The target was a DUF2384 domain-containing protein from Pseudomonadota, possibly a single domain of it.

Target sequence: MASPAQRGTPTGGNTALRETDVGFRAALNIASQWGLTDDQLSVLLGGVGRSTVARWKSQLAHNGAIQAAFGPDTLDRVSYLLGIFKALRILFPDKAQADAWVKKPNTGPGFDGRSALQRMLDGRMDDLRYVRVYLDGWRGW

Starting binder: MDKKLLKKAEKYVKSDKNIIVKSEKEFLKLSKEDKALFLAKPFGSEPEIAVKIAEKGTPKQLKKGYRTYILLVLMSNKKAYKKLLQ

In silico complex, binder last:
Amino acid sequence: MASPAQRGTPTGGNTALRETDVGFRAALNIASQWGLTDDQLSVLLGGVGRSTVARWKSQLAHNGAIQAAFGPDTLDRVSYLLGIFKALRILFPDKAQADAWVKKPNTGPGFDGRSALQRMLDGRMDDLRYVRVYLDGWRGW
Amino acid sequence: MDKKLLKKAEKYVKSDKNIIVKSEKEFLKLSKEDKALFLAKPFGSEPEIAVKIAEKGTPKQLKKGYRTYILLVLMSNKKAYKKLLQ
Repeated sequence: MASPAQRGTPTGGNTALRETDVGFRAALNIASQWGLTDDQLSVLLGGVGRSTVARWKSQLAHNGAIQAAFGPDTLDRVSYLLGIFKALRILFPDKAQADAWVKKPNTGPGFDGRSALQRMLDGRMDDLRYVRVYLDGWRGW
Repeated sequence: MDKKLLKKAEKYVKSDKNIIVKSEKEFLKLSKEDKALFLAKPFGSEPEIAVKIAEKGTPKQLKKGYRTYILLVLMSNKKAYKKLLQ
């Protein structure tokens, strides 16, 4: 696709790198609030690998930036996670209740006794989308 | 909030029973109790939200609840349908 010789060109430049760094910081904060491991976060981001998550954390900590740009799929996943997190904080005024919800068993359609987190860990974009749509249906009540 | 209705909704969510509604118009004609039970099914971990909407919800909130449930059912069937086509 793009060659190494193209590195001097700021294709996907500051905007793409800023989206990646901002997105990953948000994903790390969400993972912390929900009590997720790096393995679980890796799955939610599209199966990027635990070692990749660890590498990105190190790059962010040492360089203030990740040495990669998230593609559209990963950015969409981060967007869904943010939307889910925000929707929960609006739906449940108690922060602890909001953060705990993803692990609560749910008998509704599409969960069938599993938690939303268990569904999201199936790893498909559609699993994140389903949880987001579910919560958006009740947002603002 | 009606605590008896909430207890009914909690029991209903765990059951295999389903209230069948063929249209939004039909949903809006349901009793307060049946609206709460219908809406509780998709929100099974937090049935009190459905009870609150059934008791105090505006027409817009009730319609949103119905449309959300139908969408969730369609998304669940669409996922299974896509799997069959592969």

Every structure and every verdict on binding here came from a prediction, not from a measurement.

## Step 1: P42G/K52E/G57A/G65L

In the starting binder, P42 rested against target P109 and W138 and made a backbone hydrogen bond to target Y134. Binder K52 and G57 had no steady partners, and G65 only grazed target W138 and W141.

With all four changed, the design was a far better predicted binder and became the template, the best design so far, on which further changes were made. E52 and A57 now touched target W141, and L65 lay against W138. G42 made little contact, but the backbone of its neighbors gained hydrogen bonds, from K41 to target T107 and from F43 and G44 to target Y134. Better coverage of the tryptophans and a freer backbone probably outweighed losses such as the bond from binder S45 to target W101, though no single change could be credited.

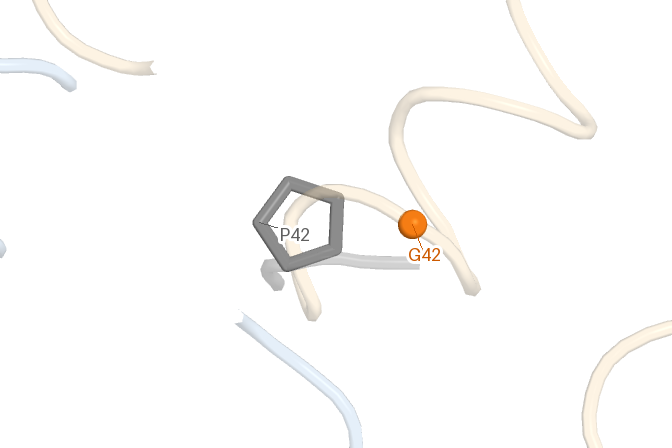
P42G, with the old binder laid onto the new pose, the old side chain gray and the new residue orange; target residues, blue in the close-ups, are too distant to appear here. Dashes in these pictures mark polar contacts in a single prediction; a bond that most other predictions lack is treated as absent in the text.

## Step 2: G42P/A57G

Two positions returned to their starting residues. G42 had brushed target T107 to P109, and A57 had touched target W141. The variant came out behind in the prediction and was dropped.

P42 bonded to target Y134 through its backbone, but binder F43 and G44 no longer did, and G57 scarcely reached target W141. Proline may have constrained the backbone, or the alanine methyl may have been missed.

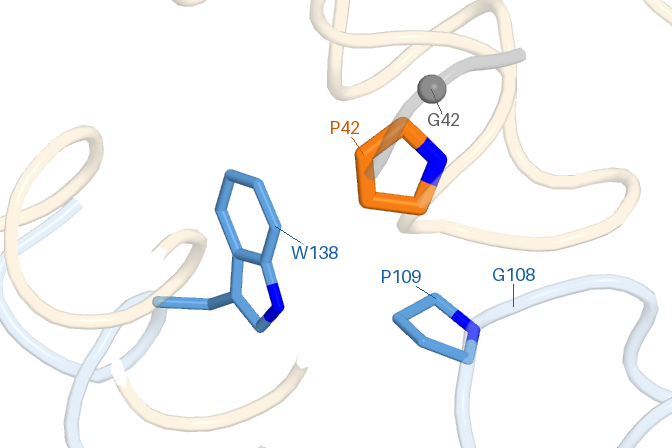
G42P beside target G108, P109 and W138, with the old binder laid onto the new pose.

## Step 3: E52H

Histidine replaced binder E52, which lay against target W141. This one change was strongly disfavored by the calculation, and the template stood. H52 still touched W141, so the contacts did not explain the drop. Losing the negative charge was a possible cause.

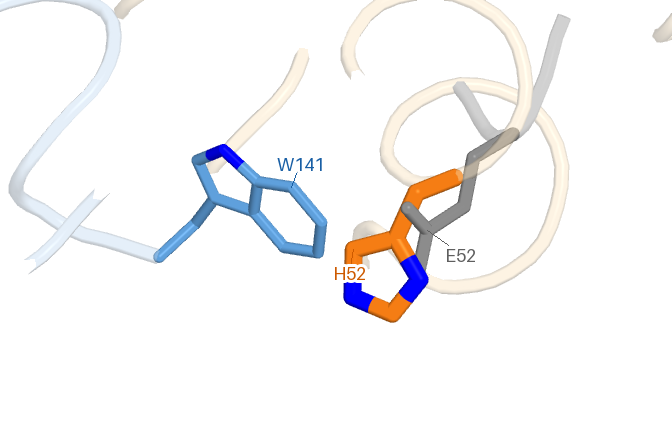
E52H next to target W141.

## Step 4: L65Y/Y69H/L72M/S76N

These changes ran along binder helix 5. L65 had touched target W138, Y69 had touched P109, and L72 had lain across Y130, V133 and Y134. S76 had hydrogen-bonded to target G110 and Y130.

The set underperformed badly in silico and was discarded. Yet the new residues kept most of the old partners, while Y65 added target W141, M72 added P109, and N76 bonded to R119. Extra contacts evidently did not guarantee a better fit, and the responsible change remained unknown.

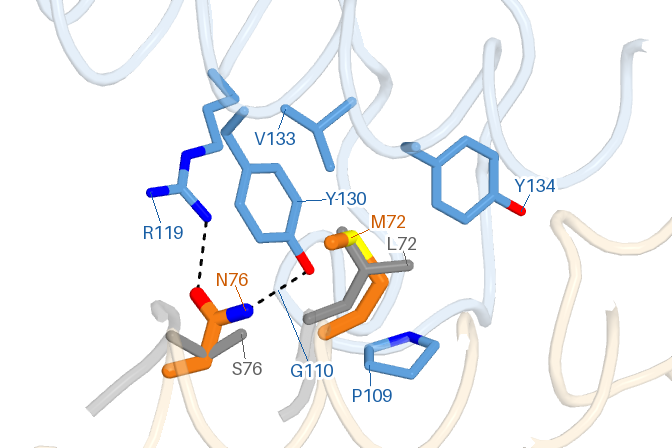
L72M/S76N among target P109, G110, R119, Y130, V133 and Y134.

## Step 5: K22E/I53K

Binder K22 sat in a loop with no steady target contact, whereas I53, in helix 4, touched target W138 and W141. The pair gave a poorer predicted binder and was not kept.

K53 still reached both tryptophans and bonded to the W138 backbone, but binder L39 and S45 lost W138, and E52 lost W141. The lysine may have disturbed its neighbors' packing, although an effect of K22E could not be excluded.

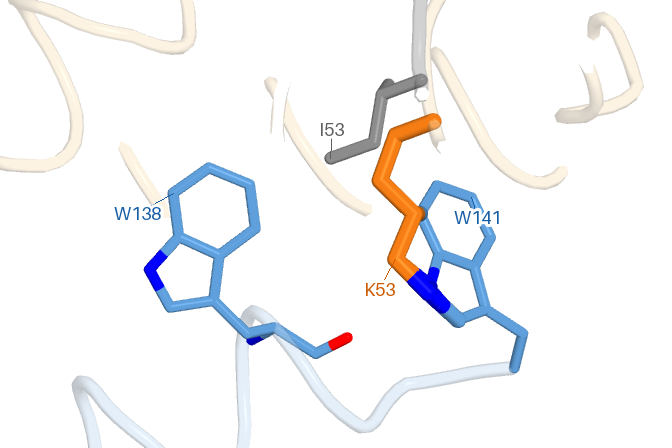
I53K with target W138 and W141.

## Step 6: Q61F/L65N

In helix 5, binder Q61 had leaned on target W141 and hydrogen-bonded to its backbone, while L65 covered target W138. Replacing both was predicted to be very harmful, leaving the template unchanged.

No reliable binding pose emerged, so there were no new contacts to read. Phenylalanine cannot make glutamine's side-chain hydrogen bonds, and asparagine is a polar substitute for leucine; either could have mattered.

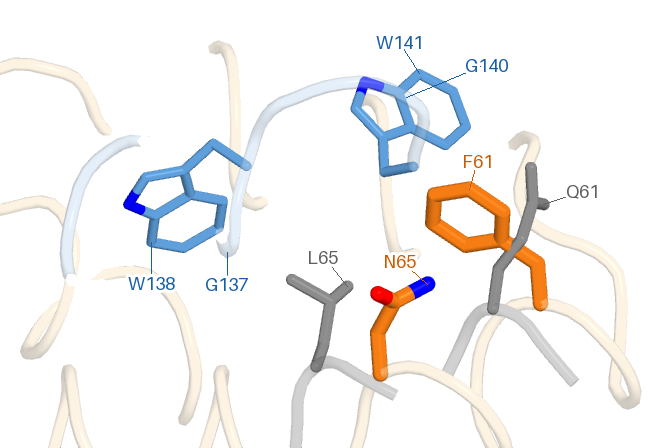
Q61F/L65N near target G137, W138, G140 and W141, with the variant laid onto the template's pose.

## Step 7: E52F/I53L

Binder E52 and I53 both touched target W141, and I53 also reached W138. The variant fell far behind the template in the prediction and was set aside.

F52 found no steady partner, L53 kept only W141, and binder K56 lost its contact with that ring. An aromatic residue placed near a tryptophan thus did not necessarily stack on it. Given step 3, removal of the glutamate was a reasonable suspect.

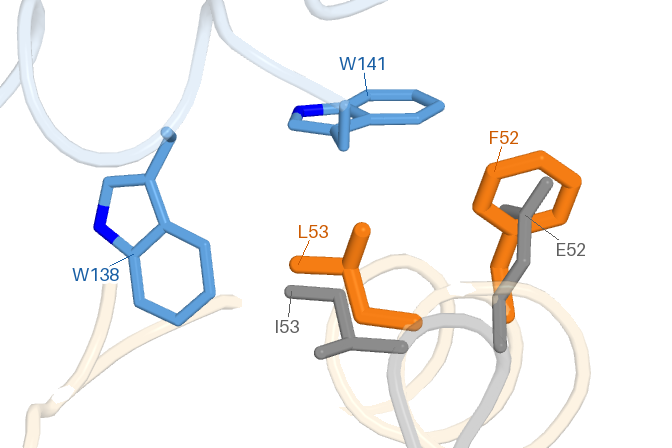
E52F/I53L beside target W138 and W141.

## Step 8: F43D

Binder F43, at the end of helix 3, nestled against target Y134 and W138 and made a backbone hydrogen bond to Y134. Aspartate there made a much poorer predicted binder, so F43 stayed.

The complex could not be modelled with confidence. Most likely, a short, charged side chain both removed the aromatic packing and was costly to bury between the target's rings.

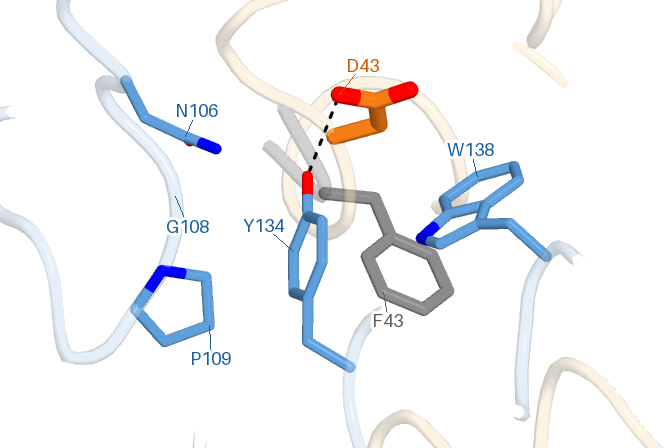
F43D with target N106, G108, P109, Y134 and W138.

## Step 9: S45F/I53N/T68I/L72Y

Binder S45 had touched target W138, and I53 both W138 and W141. In helix 5, T68 had sat over target G137, and L72 against Y130, V133 and Y134.

The calculation heavily disfavored the combination, and it was dropped. No dependable pose was found. The three larger side chains might have crowded the interface, or asparagine might have weakened the nonpolar packing at position 53.

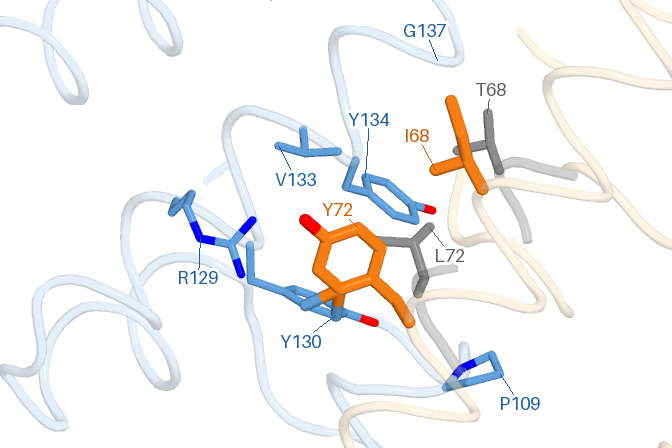
T68I/L72Y facing target P109, R129, Y130, V133, Y134 and G137.

## Step 10: S45M/I53R

Binder S45, beside target W138, became methionine, and I53, against target W138 and W141, became arginine. The pair was predicted to be harmless but brought no gain, so the template stayed.

M45 kept the W138 contact, while R53 lay on W141 and bonded to the W138 backbone. Binder E46 and I49 gained contact with W138 as L39 lost it, and E52 lost W141. Gains and losses may have cancelled, with arginine's long, flat-ended side chain standing in for a nonpolar one.

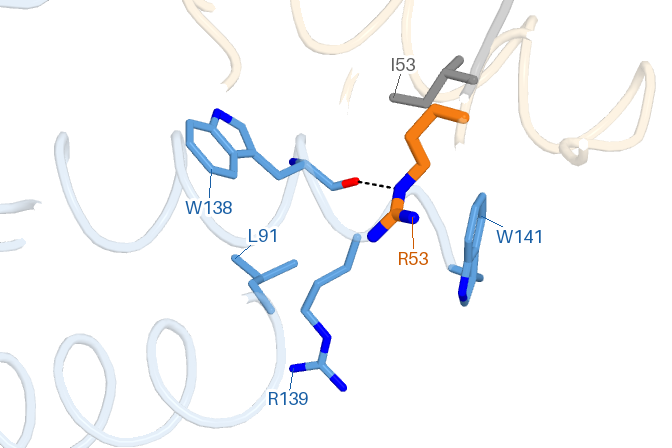
I53R among target L91, W138, R139 and W141.

## Step 11: A57F

A57, in the binder loop between helices 4 and 5, rested on target W141. With phenylalanine there, the design underperformed in silico and was not retained.

F57 touched target W138 instead. Binder L39 lost that tryptophan, and the backbone bonds from K41 to target T107 and from G44 to target Y134 disappeared. The bulky ring seemed to have shifted how the binder sat.

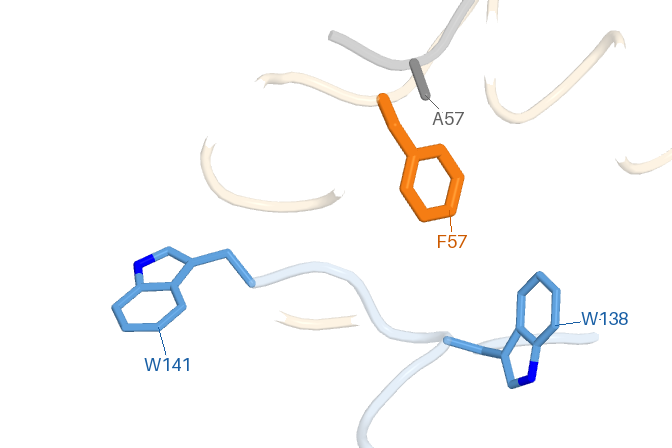
A57F with target W138 and W141.

## Step 12: E46Y/S76W

Binder E46 had touched target F92 and formed a salt bridge with K104, while S76 had hydrogen-bonded to target Y130 and the G110 backbone. The result was a far poorer predicted binder, and both changes were dropped.

The variant had no trustworthy pose. Lost polar interactions or a lack of room for either large ring could have been responsible.

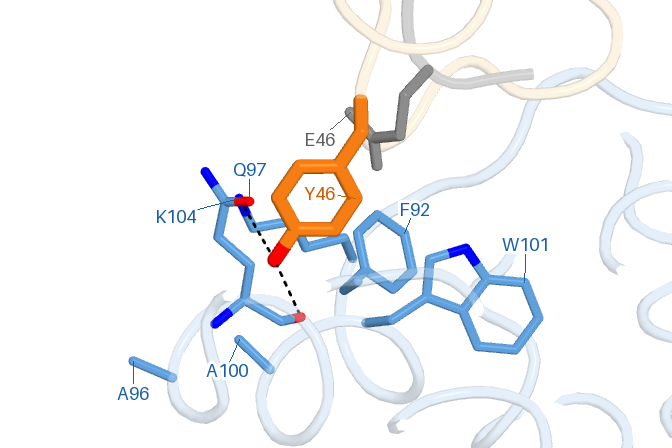
E46Y near target F92, Q97, W101 and K104.

## Step 13: E52K/Y69R

Binder E52, against target W141, reverted to lysine, and Y69, against target P109, became arginine. The prediction put this variant far behind, and the template held.

K52 still touched W141, but R69 only skimmed P109, and binder S76 lost its bond to target G110. Aromatic rings pack well against proline, so the tyrosine may have been missed, though losing E52 had already been costly on its own.

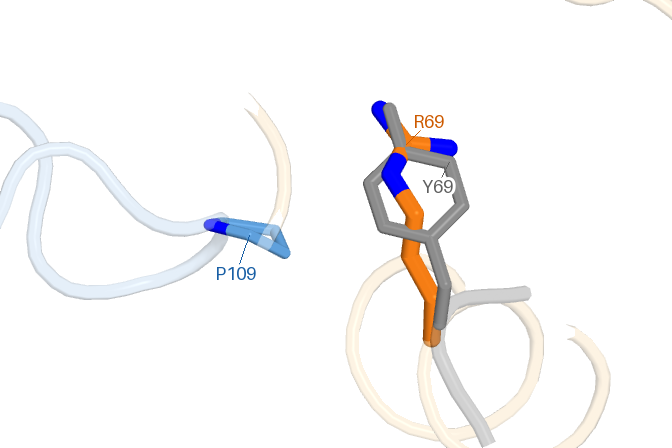
Y69R beside target P109.

## Step 14: N18S

N18 lay in a binder loop and had no steady contact with the target. Serine there was predicted to be helpful, and this design became the new template. S18 had no steady target contact either, so the interface offered no explanation; an indirect effect on the binder's own fold was possible.

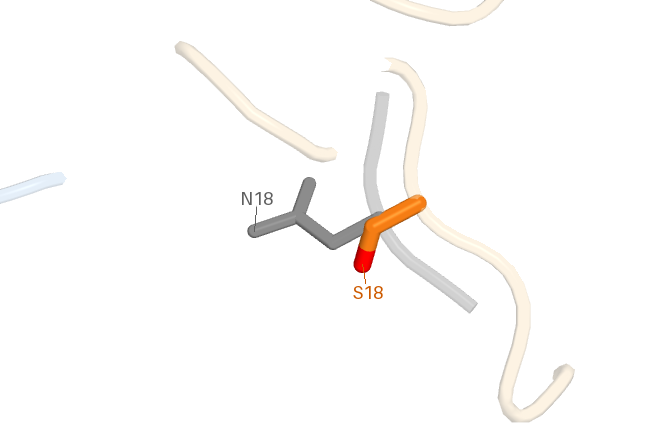
N18S, with no target residue near enough to be drawn.

## Step 15: F43W/K78E

Binder F43 lay against target Y134 and W138, while K78, in helix 6, sat near the like charge of target R124. Changing them together was strongly disfavored by the calculation, and neither change was kept.

W43 retained the phenylalanine's partners, and E78 formed a salt bridge with R124. However, binder G44 lost its bond to target N106, and S76 lost those to target G110 and Y130. Perhaps the larger ring pushed the surfaces out of register, but its effect was not isolated.

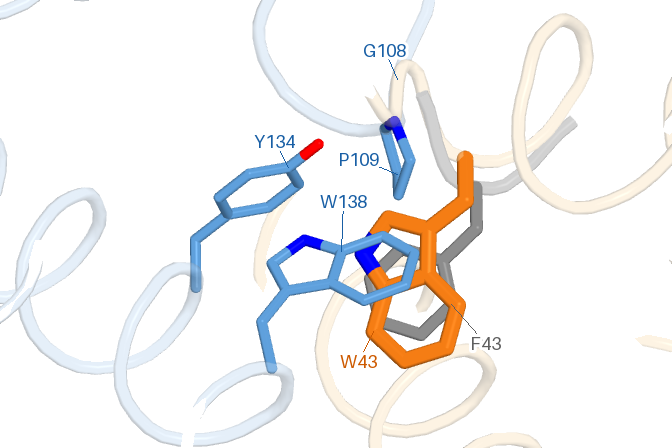
F43W among target G108, P109, Y134 and W138.

## Step 16: F43L/G44S/I53D/K56V

Binder F43 had touched target Y134 and W138, and the G44 backbone had bonded to target N106 and Y134. I53 had contacted both target W138 and W141, and K56 only the latter.

This variant underperformed severely in silico and was discarded. It could not be placed reliably on the target. Plausible causes included a lost aromatic ring, a less flexible loop and a short acidic side chain facing the tryptophans.

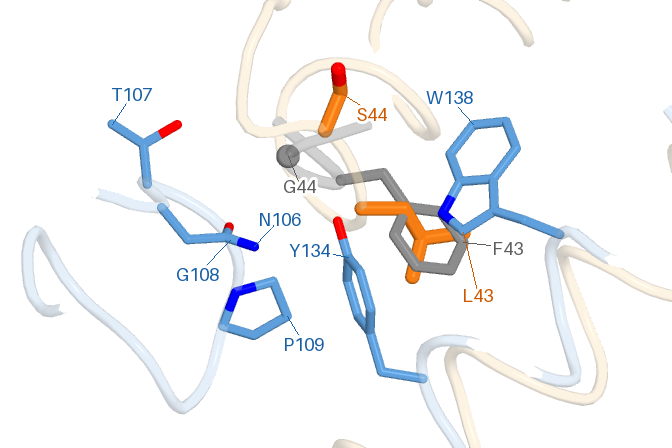
F43L/G44S with target N106 to P109, Y134 and W138.

## Step 17: E52H

Histidine again replaced binder E52 beside target W141, this time in the template carrying S18. As before, the change was predicted to be very harmful and was dropped.

H52 kept the W141 contact. Binder G44 and S76 lost their bonds to target N106 and G110, respectively, and S45 traded target W138 for a bond to T107. Step 3 had shown none of these shifts, so the common cause was more likely the missing glutamate itself.

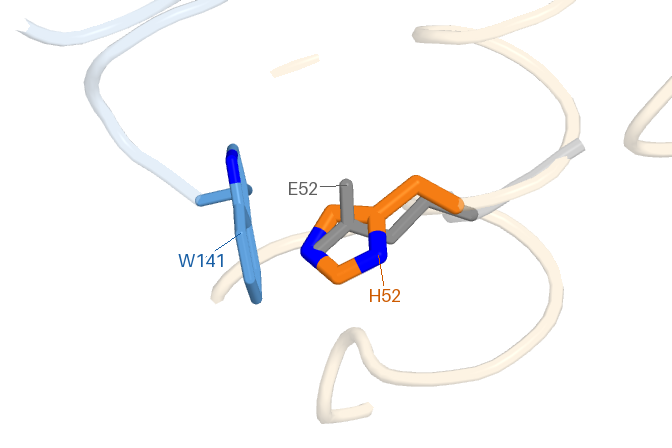
E52H alongside target W141.

## Step 18: L39V

L39, in binder helix 3, touched target W138. Shortening it to valine left the design far behind in the prediction, so the leucine remained.

V39 had no steady target contact, binder G44 lost its bonds to target N106 and Y134, and A57 lost target W141. Valine's shorter reach and lower helix preference may have unsettled this region. The W138 contact alone was probably not the whole cause, since step 10 had lost it without a net penalty.

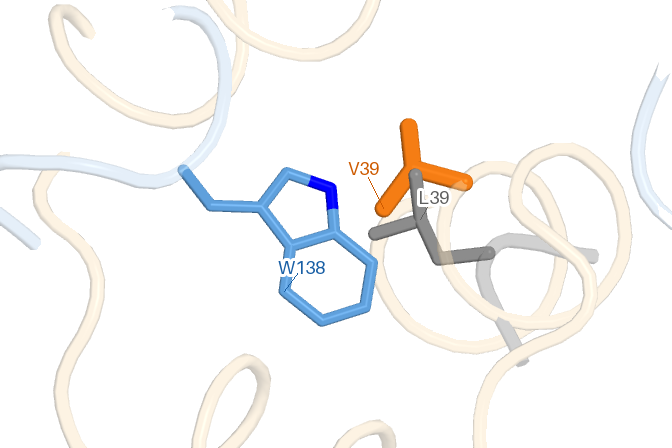
L39V next to target W138.

## Step 19: E46P/I53F

Binder E46 had touched target F92 and W101 and formed a salt bridge with K104, while I53 lay against target W138 and W141. The pair outperformed the template in silico and was carried forward.

P46 kept F92 and W101 without the salt bridge, and F53 kept W138 and W141. Binder K64 gained a bond to the backbone of target R139, L65 reached G137, and L71 reached V133, while Q61 and S76 lost their bonds to the target backbone. Proline may have steadied the loop, and phenylalanine may have fitted the tryptophans better, but neither was tested alone.

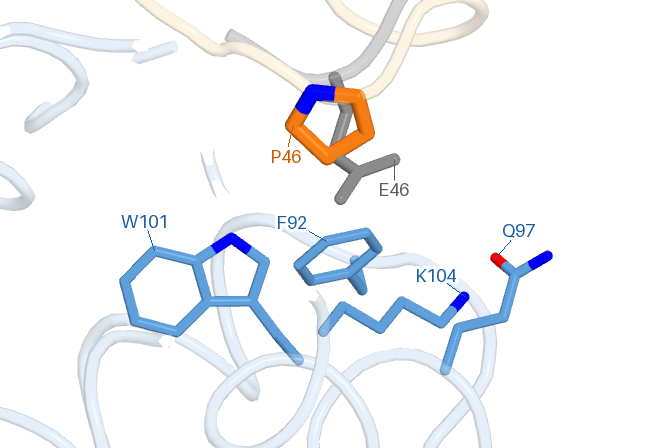
E46P with target F92, Q97, W101 and K104.

## What the predictions favored

The best design overall came from step 19. It carried N18S/P42G/E46P/K52E/I53F/G57A/G65L and was a far better predicted binder than the start, with a confidently modelled interface.

Final binder: MDKKLLKKAEKYVKSDKSIIVKSEKEFLKLSKEDKALFLAKGFGSPPEIAVEFAEKATPKQLKKLYRTYILLVLMSNKKAYKKLLQ

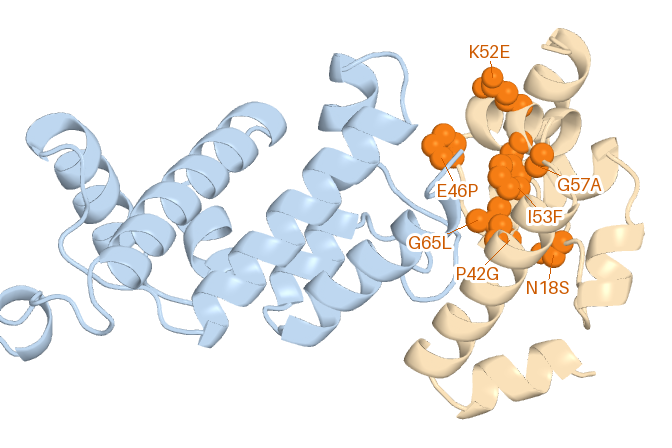
The final complex, with the target pale blue, the binder pale orange and side chains that differ from the start as orange spheres.

The predictions favored close, largely nonpolar packing around target Y134, W138 and W141. On the binder, single changes supported keeping leucine at 39, phenylalanine at 43, a small alanine at 57 and glutamate at 52, though the contacts never explained that last preference. Leucine at 65 and phenylalanine at 53 were favored within combinations, as were glycine at 42, beside the backbone bonds to target N106, T107 and Y134, and proline at 46, against target F92 and W101. Away from the interface, serine was preferred at 18.

Along helix 5, the favored designs kept Y69 against target P109, L72 against target Y130, V133 and Y134, and a small S76 hydrogen-bonded to target Y130. The calculation argued against aspartate at 43, valine at 39, a bulky ring at 57 and every tested replacement of E52. Combinations that put short polar residues at 53 or 65, or larger rings at 43, 72 or 76, were also disfavored, and a new salt bridge or hydrogen bond was not enough to make a better predicted binder.